The target is the bacterial fluoride-specific ion channel FluC.

Target sequence: MFEKLALVALAGAAGTLARYWLSGVVYEVAGRDFPWGTAVVNILGCFLFGLVWELGGERMLLRTESRLVLLTGFMGAFTTFSTFIFESSAFLEDGRILPALANVGFQTVLGFAAMFGGLLLGRLL

Starting antibody Fv, with heavy (H:) and light (L:) chains each numbered sequentially: VH: EVQLVESGGGLVQPGGSLRLSCAASGFIFSYRNMNWVRQAPGKGLEWVGEIKDKANGYTTHYAESVKGRFTISRDDSKNSLYLQMNSLKTEDTAVYYCARTGKLFGNPGYLPSGLDPWGQGTTVTVSS VL: DIVMTQTPLSLSVTPGQPASISCKSSQSLVNSLGYTYLNWVLQKPGQSPQRLIYEASFRDSGVPDRFSGSGSGTDFTLKISRVEAEDVGVYYCMQSLEPPTFGQGTKLEIK

In silico complex, binder last:
Amino acid sequence: MFEKLALVALAGAAGTLARYWLSGVVYEVAGRDFPWGTAVVNILGCFLFGLVWELGGERMLLRTESRLVLLTGFMGAFTTFSTFIFESSAFLEDGRILPALANVGFQTVLGFAAMFGGLLLGRLL
Amino acid sequence: EVQLVESGGGLVQPGGSLRLSCAASGFIFSYRNMNWVRQAPGKGLEWVGEIKDKANGYTTHYAESVKGRFTISRDDSKNSLYLQMNSLKTEDTAVYYCARTGKLFGNPGYLPSGLDPWGQGTTVTVSS
Amino acid sequence: DIVMTQTPLSLSVTPGQPASISCKSSQSLVNSLGYTYLNWVLQKPGQSPQRLIYEASFRDSGVPDRFSGSGSGTDFTLKISRVEAEDVGVYYCMQSLEPPTFGQGTKLEIK
């Protein structure tokens, strides 16, 4: 019990650092006029979630406890809904409705596509 | 569309006073920091001052050349920015622009950056 | 105050040829999070200023890709790969670390 919680906590810290680093790299490359950093971590996270779920659950290639650590711990911290919403709301504050809708729609659609892609890849492996 | 429209410019004698206005539209004015920038005839751009948004307590900052003589204020209910200019000098002759502090995405949230957009400007002439 | 120094102050260019404008700040414009507070602003004849480039190198929306910015810390450059007639105007570098200050401006003309 206690060791499992410790692993989840460490995975969460790693997930947070990975999000911070990757989103930072994306902003340094793509610019800051659109929230690309958050978009990339969220979409990639959807893909990895689907992959880990299929490998750990349906395919029995990972232990169930490893799936808990990776999905609840790491992925839970790697993606972010609150930042995604905050950044979409920043467009609305500036009177830019179309970019706000584009961000919400873009991340939602590609998030689903990435999740299904991850599930499919996990099934093939 | 975001628009900033200045008004209130005119001719005034040295030592006089003048109040400029900037009408804002197309964004939530109370969430944004606002600036005044001026340009003397045939010269470059000079920042005059800034007033912060409501969340930052409407604090003001001024260039040394105008401190003590100019006062920036805003009325968020009217989406309006104001510049009260007192003790005017011939050196204050310029086109005055209002400009919104820019906003760029950061990690996390957003960062203030630059000035975007700018208004069309209003001309102030200080001469005897 | 952060002093911004531009060179040259005037530039006359044959259409289709490149142009380069230099800007130097009196202190680093990079904050502790790695953000560079350097902007390029263009004032076309008879118009109000408009932002062209932010964070030293990123083009604002609608800015042609023939404009490019580069630089680090205190030394920055704006380049136009092929100058067109619509590019005439006065170019300013500007720091926004606080309080904002501008370079002297570089007037770009067509020969």

Every structure and every effect on binding described here is a computed prediction, not a measurement.

Note that the first replacement, H:F27Q, is expected to leave the complex about as strong as before. H:Phe27, in CDR-H1, rests against target Asp94, and glutamine does the same, so this contact does not seem to need a ring. Phenylalanine stays.

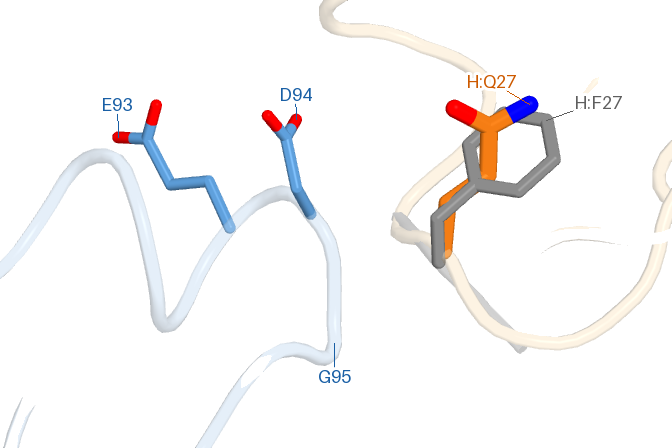
H:F27Q near target Glu93, Asp94 and Gly95, with the old side chain gray, the new one orange and target residues blue. Dashes in these pictures mark polar contacts in a single prediction; only those that persist from model to model count as bonds in the text.

The H:I28L mutant shows essentially unchanged predicted binding. H:Ile28 touches target Glu93, and their backbones share a hydrogen bond. Leucine keeps both contacts, as suits an interaction made partly by the main chain. It is not adopted.

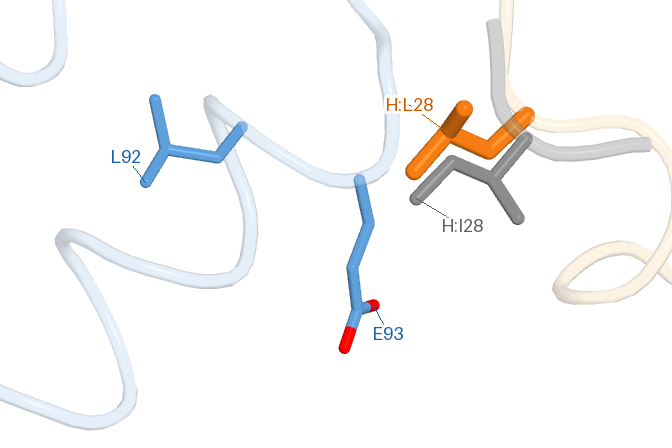
H:I28L beside target Leu92 and Glu93.

In terms of modelled binding, H:L111I is an improvement over the best design so far. In CDR-H3, H:Leu111 only grazes target Arg32, whereas isoleucine settles against it. Branching nearer the backbone may fit the long arginine side chain better. H:Asn107 also gains packing against target Ser23. The replacement is carried forward.

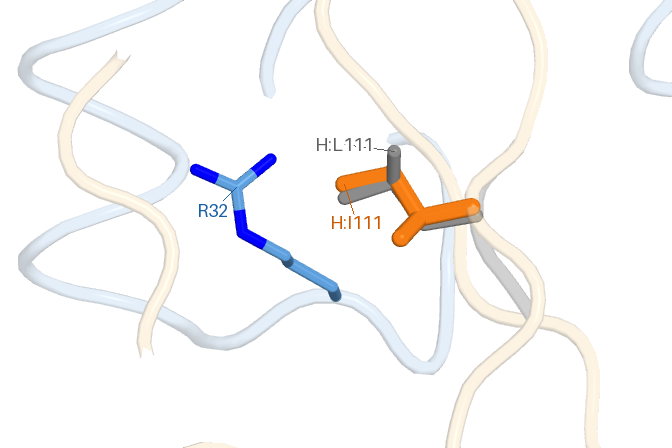
H:L111I next to target Arg32.

The computed guess is that H:I28T leaves binding about the same. Threonine preserves the packing and backbone bond with target Glu93, and its hydroxyl adds a hydrogen bond to that residue's backbone. The new bond may only repay the cost of giving up water. Isoleucine stays.

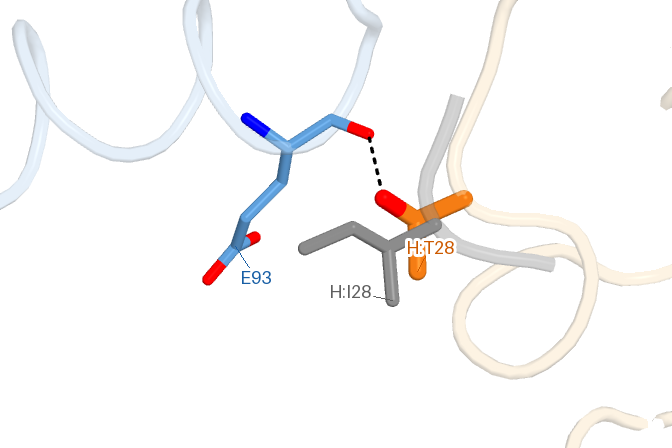
H:I28T next to target Glu93.

H:F27Y, H:I28L and H:F105Y together, compared with the best design so far, are predicted to reduce affinity. Both CDR-H1 positions keep their contacts. H:Phe105, in CDR-H3, nestles among target Tyr27, Arg32, Asp33, Phe34, Pro35, Glu87 and Phe91. Tyrosine retains these, reaches target Ala90 and hydrogen-bonds to the Glu87 backbone.

Elsewhere, however, negative charges approach each other: L:Glu55 nears target Glu28, and L:Asp60 nears target Asp33. H:Asn107 also loses its packing against target Ser23. The extra hydroxyl at H:105 may shift the binder, but no single replacement can be blamed. All three are dropped.

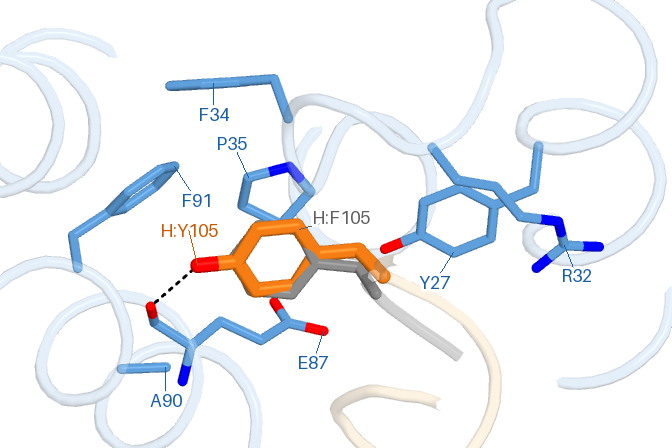
H:F105Y among target Tyr27, Arg32, Phe34, Pro35, Glu87, Ala90 and Phe91.

H:R32T may, by prediction, make the antibody a weaker binder than the best design so far. H:Arg32, in CDR-H1, forms a salt bridge with target Asp94, while short, neutral threonine finds no lasting contact. The packing of H:Asn107 against target Ser23 goes too. The charge pair probably matters, and arginine is retained.

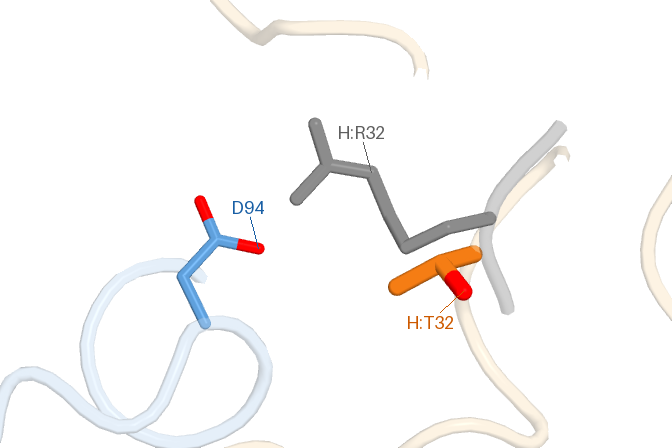
H:R32T near target Asp94.

Note that combining H:K103I, H:L104Q and H:N107Y is expected to weaken the complex greatly. Before these CDR-H3 changes, H:Lys103 forms a salt bridge with target Asp94, and H:Leu104 leans on target Arg32. H:Asn107 lies against target Tyr20, Ser23 and Tyr27, hydrogen-bonding to Ser23 and the Tyr20 backbone. The mutant cannot be placed reliably on the target, so its contacts are unknown. Tyrosine may be too bulky for the asparagine's site, but that is conjecture. The set is discarded.

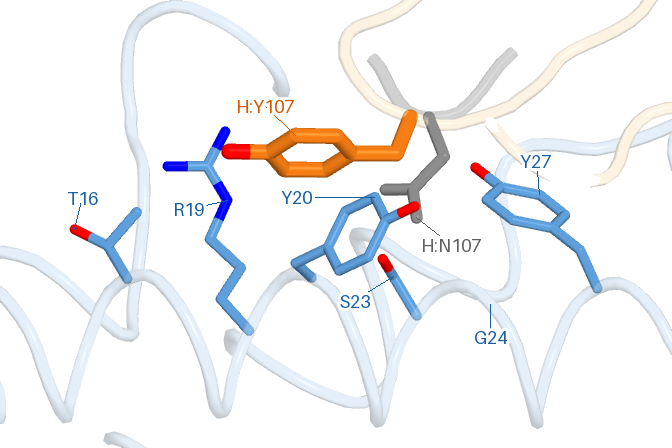
H:N107Y with target residues including Arg19, Tyr20, Ser23 and Tyr27.

The mutant carrying H:I28T, H:Y31S and L:L33D shows better predicted binding. Threonine again adds its bond to the backbone of target Glu93. H:Tyr31 had pressed against that glutamate, which serine hardly reaches. In CDR-L1, L:Leu33 had brushed target Tyr20, and aspartate makes no consistent contact. Since H:I28T alone was neutral, the gain presumably involves the other replacements or the combination, though the contacts do not explain how. All three are kept.

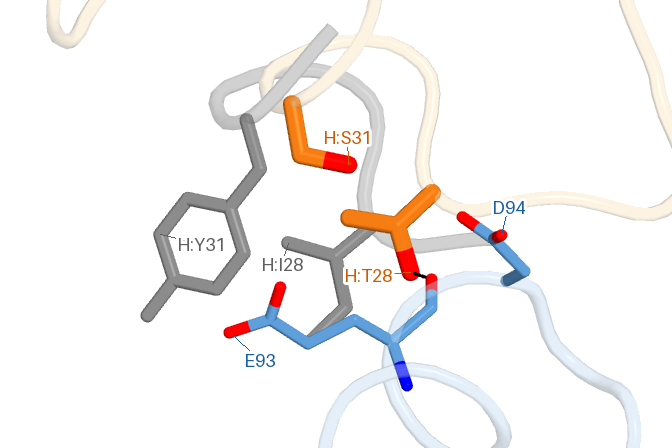
H:I28T and H:Y31S beside target Glu93 and Asp94.

In terms of computed binding, H:S31R with H:Y110W and L:F58Y is a step backward from the best design so far. Arginine gains packing and a salt bridge with target Glu93, and tryptophan in CDR-H3 touches target Phe86 as tyrosine did. In CDR-L2, L:Phe58 had covered target Val29, Ala30 and Gly31; tyrosine keeps only Gly31 and bonds to the backbone of target Glu28.

Meanwhile, target Arg32 loses its packing with H:Ile111 and L:Tyr54, and its backbone bond with the latter. These losses plausibly outweigh the new polar contacts. None of the replacements is kept.

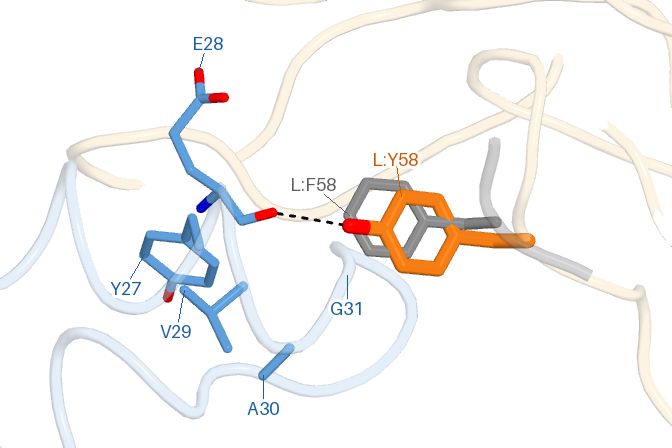
L:F58Y along target residues Tyr27 to Gly31.

The computed guess is that H:Y58D, H:K103L and H:Y110R together strengthen binding. Leucine gives up the salt bridge from H:Lys103 to target Asp94, but H:Arg110 forms its own. The arginine also preserves the tyrosine's contact with target Phe86 and adds Ala90, so one long side chain appears to supply both packing and charge. Position H:58, in CDR-H2, has no stable contact before or after. The three go forward together, their separate shares unknown.

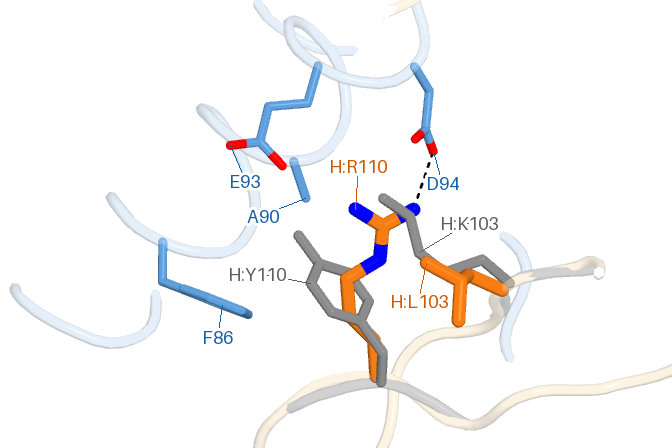
H:Y110R and H:K103L with target Phe86, Ala90, Glu93 and Asp94.

H:T28H, H:L104D and H:F105V, compared with the best design so far, are predicted to reduce affinity sharply. They remove the hydroxyl that bonds to target Glu93, the leucine against target Arg32 and the ring that reaches target Phe91. No dependable binding arrangement emerges, so there are no new contacts to read. Losing two adjacent large hydrophobic side chains may be more than CDR-H3 can tolerate. The mutant is set aside.

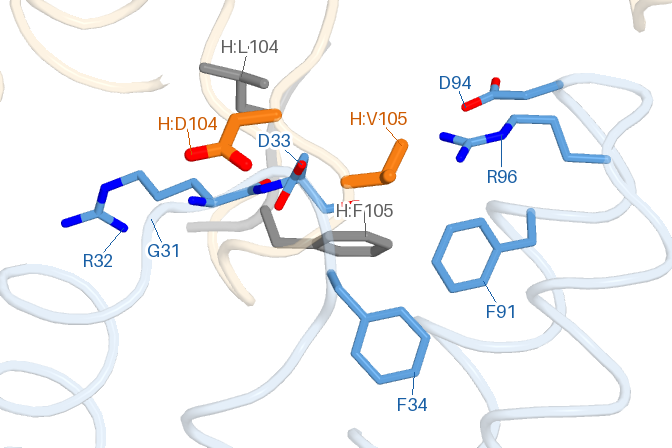
H:F105V and H:L104D laid onto the earlier design's pose, near target Arg32, Asp33, Phe34, Phe91 and Asp94.

H:L104K, H:I111L and L:F58Y may leave the antibody less potent in modelled binding than the best design so far. Lysine still lies against target Arg32 and adds a salt bridge to target Asp33, but leucine at H:111 again only skims Arg32. L:Tyr58 leaves the target's Val29 to Gly31 stretch for Glu28 and Arg32, hydrogen-bonding to the latter.

Elsewhere, H:Arg110 loses target Phe86, L:Tyr54 loses its bond to the target Asp33 backbone, and L:Asp60 approaches that same aspartate. Again, added polar contacts seem not to cover the wider disruption, and the set is dropped.

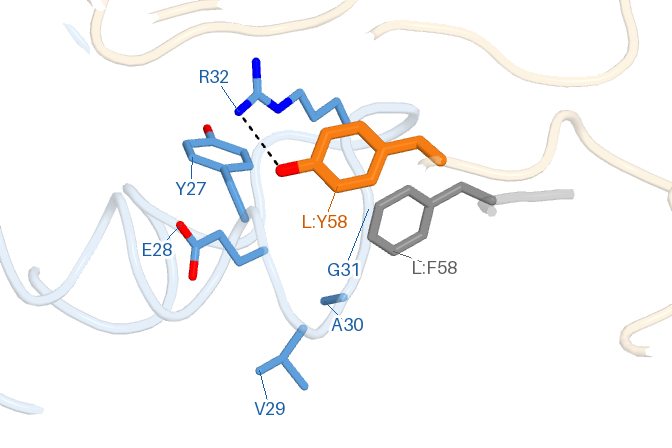
L:F58Y beside target residues Tyr27 to Arg32.

Note that H:N107D is expected to weaken the complex. Aspartate keeps the hydrogen bond to target Ser23 and gains a salt bridge with target Arg19. It lacks asparagine's amide donor, however, and the bond to the target Tyr20 backbone disappears, along with packing against Tyr20 and Ser23. H:Arg110 and H:Ile111 also lose their packing against target Phe86 and Arg32, respectively. The amide may therefore help seat the whole loop, and it stays.

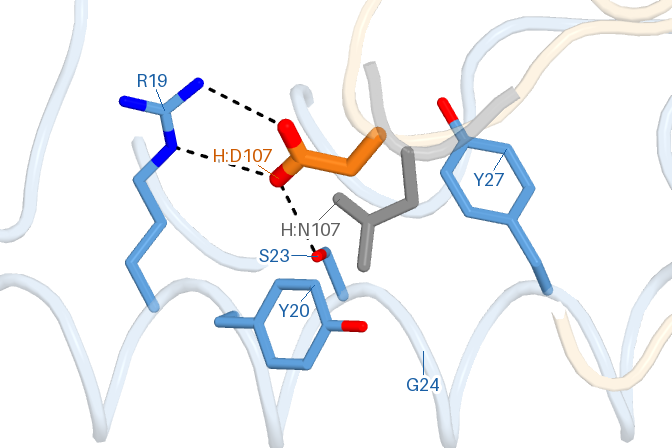
H:N107D with target Arg19, Tyr20, Ser23, Gly24 and Tyr27.

The H:F105V mutant shows poorer predicted binding. Valine preserves the backbone hydrogen bonds with target Arg32 and still touches target Tyr27, Arg32, Phe34 and Pro35, but no longer reaches Asp33, Glu87 or Phe91. It probably underfills the pocket. The loss is smaller than when H:T28H and H:L104D accompanied it, suggesting that one or both added harm. Phenylalanine is retained.

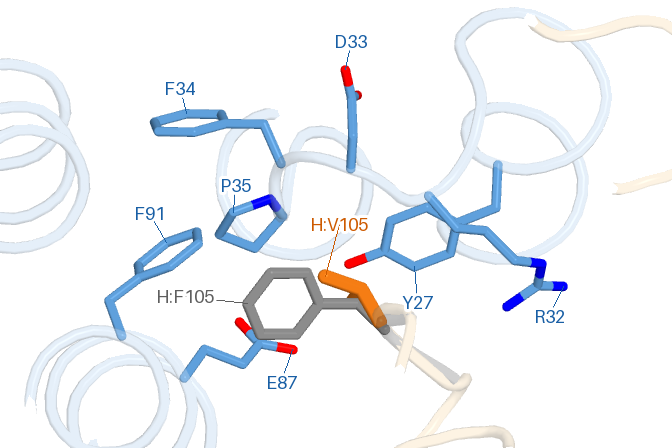
H:F105V among target Tyr27, Arg32 to Pro35, Glu87 and Phe91.

In terms of predicted binding, H:N33S with H:D58Y and L:N31D is neither a clear gain nor a clear loss. These positions, in CDR-H1, CDR-H2 and CDR-L1, make no persistent target contact in either form, although H:Thr28 loses its side-chain bond to target Glu93. The result hints that H:Asp58 mattered little to the earlier gain. These replacements are not adopted.

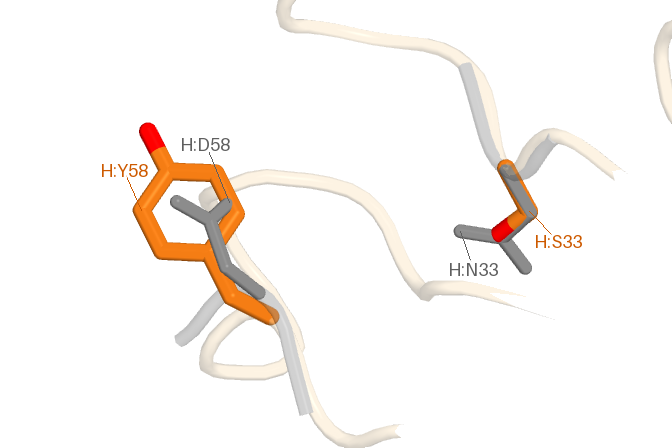
H:N33S and H:D58Y, with no target residue close enough to draw.

The best design overall carries H:I28T, H:Y31S, H:Y58D, H:K103L, H:Y110R, H:L111I and L:L33D. It is predicted to bind far better than the starting antibody, with moderate confidence in its modelled interface.

Final sequence: VH: EVQLVESGGGLVQPGGSLRLSCAASGFTFSSRNMNWVRQAPGKGLEWVGEIKDKANGDTTHYAESVKGRFTISRDDSKNSLYLQMNSLKTEDTAVYYCARTGLLFGNPGRIPSGLDPWGQGTTVTVSS VL: DIVMTQTPLSLSVTPGQPASISCKSSQSLVNSDGYTYLNWVLQKPGQSPQRLIYEASFRDSGVPDRFSGSGSGTDFTLKISRVEAEDVGVYYCMQSLEPPTFGQGTKLEIK

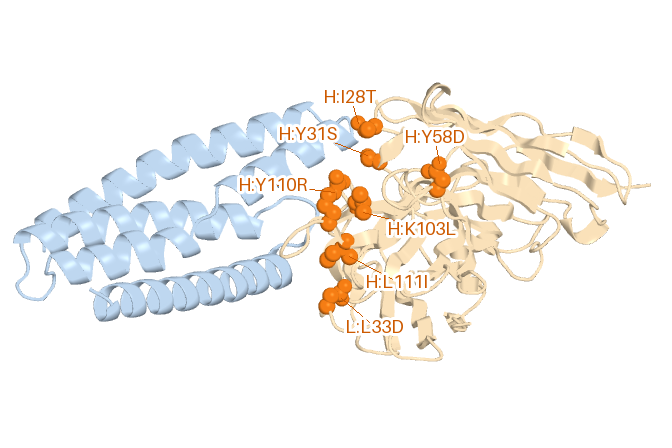
The final complex, with the target pale blue, the binder pale orange and side chains that differ from the start as orange spheres.

Against FluC, the predictions favor an interface built around CDR-H3. Phenylalanine at H:105 fills the pocket lined by target Tyr27, Phe34, Pro35 and Phe91; valine does worse, as does a combination containing tyrosine. Asparagine at H:107 offers a small neutral amide to target Tyr20 and Ser23.

Target Arg32 is best kept surrounded, with H:Leu104, H:Ile111, L:Tyr35 and framework L:Tyr54 supplying packing and L:Glu55 the opposite charge. L:Phe58 covers target Val29 to Gly31 with a nonpolar ring. Both mutants with tyrosine there fare worse, although neither isolates it. Target Asp94 favors positive partners, here H:Arg32 and H:Arg110, while H:27 and H:28 tolerate polar or nonpolar side chains.

The predictions argue against shrinking H:Phe105, removing the charge of H:Arg32 or making H:Asn107 acidic. They also disfavor gaining a salt bridge or hydrogen bond at the cost of existing packing, or bringing the binder's acidic groups close to target Glu28 and Asp33.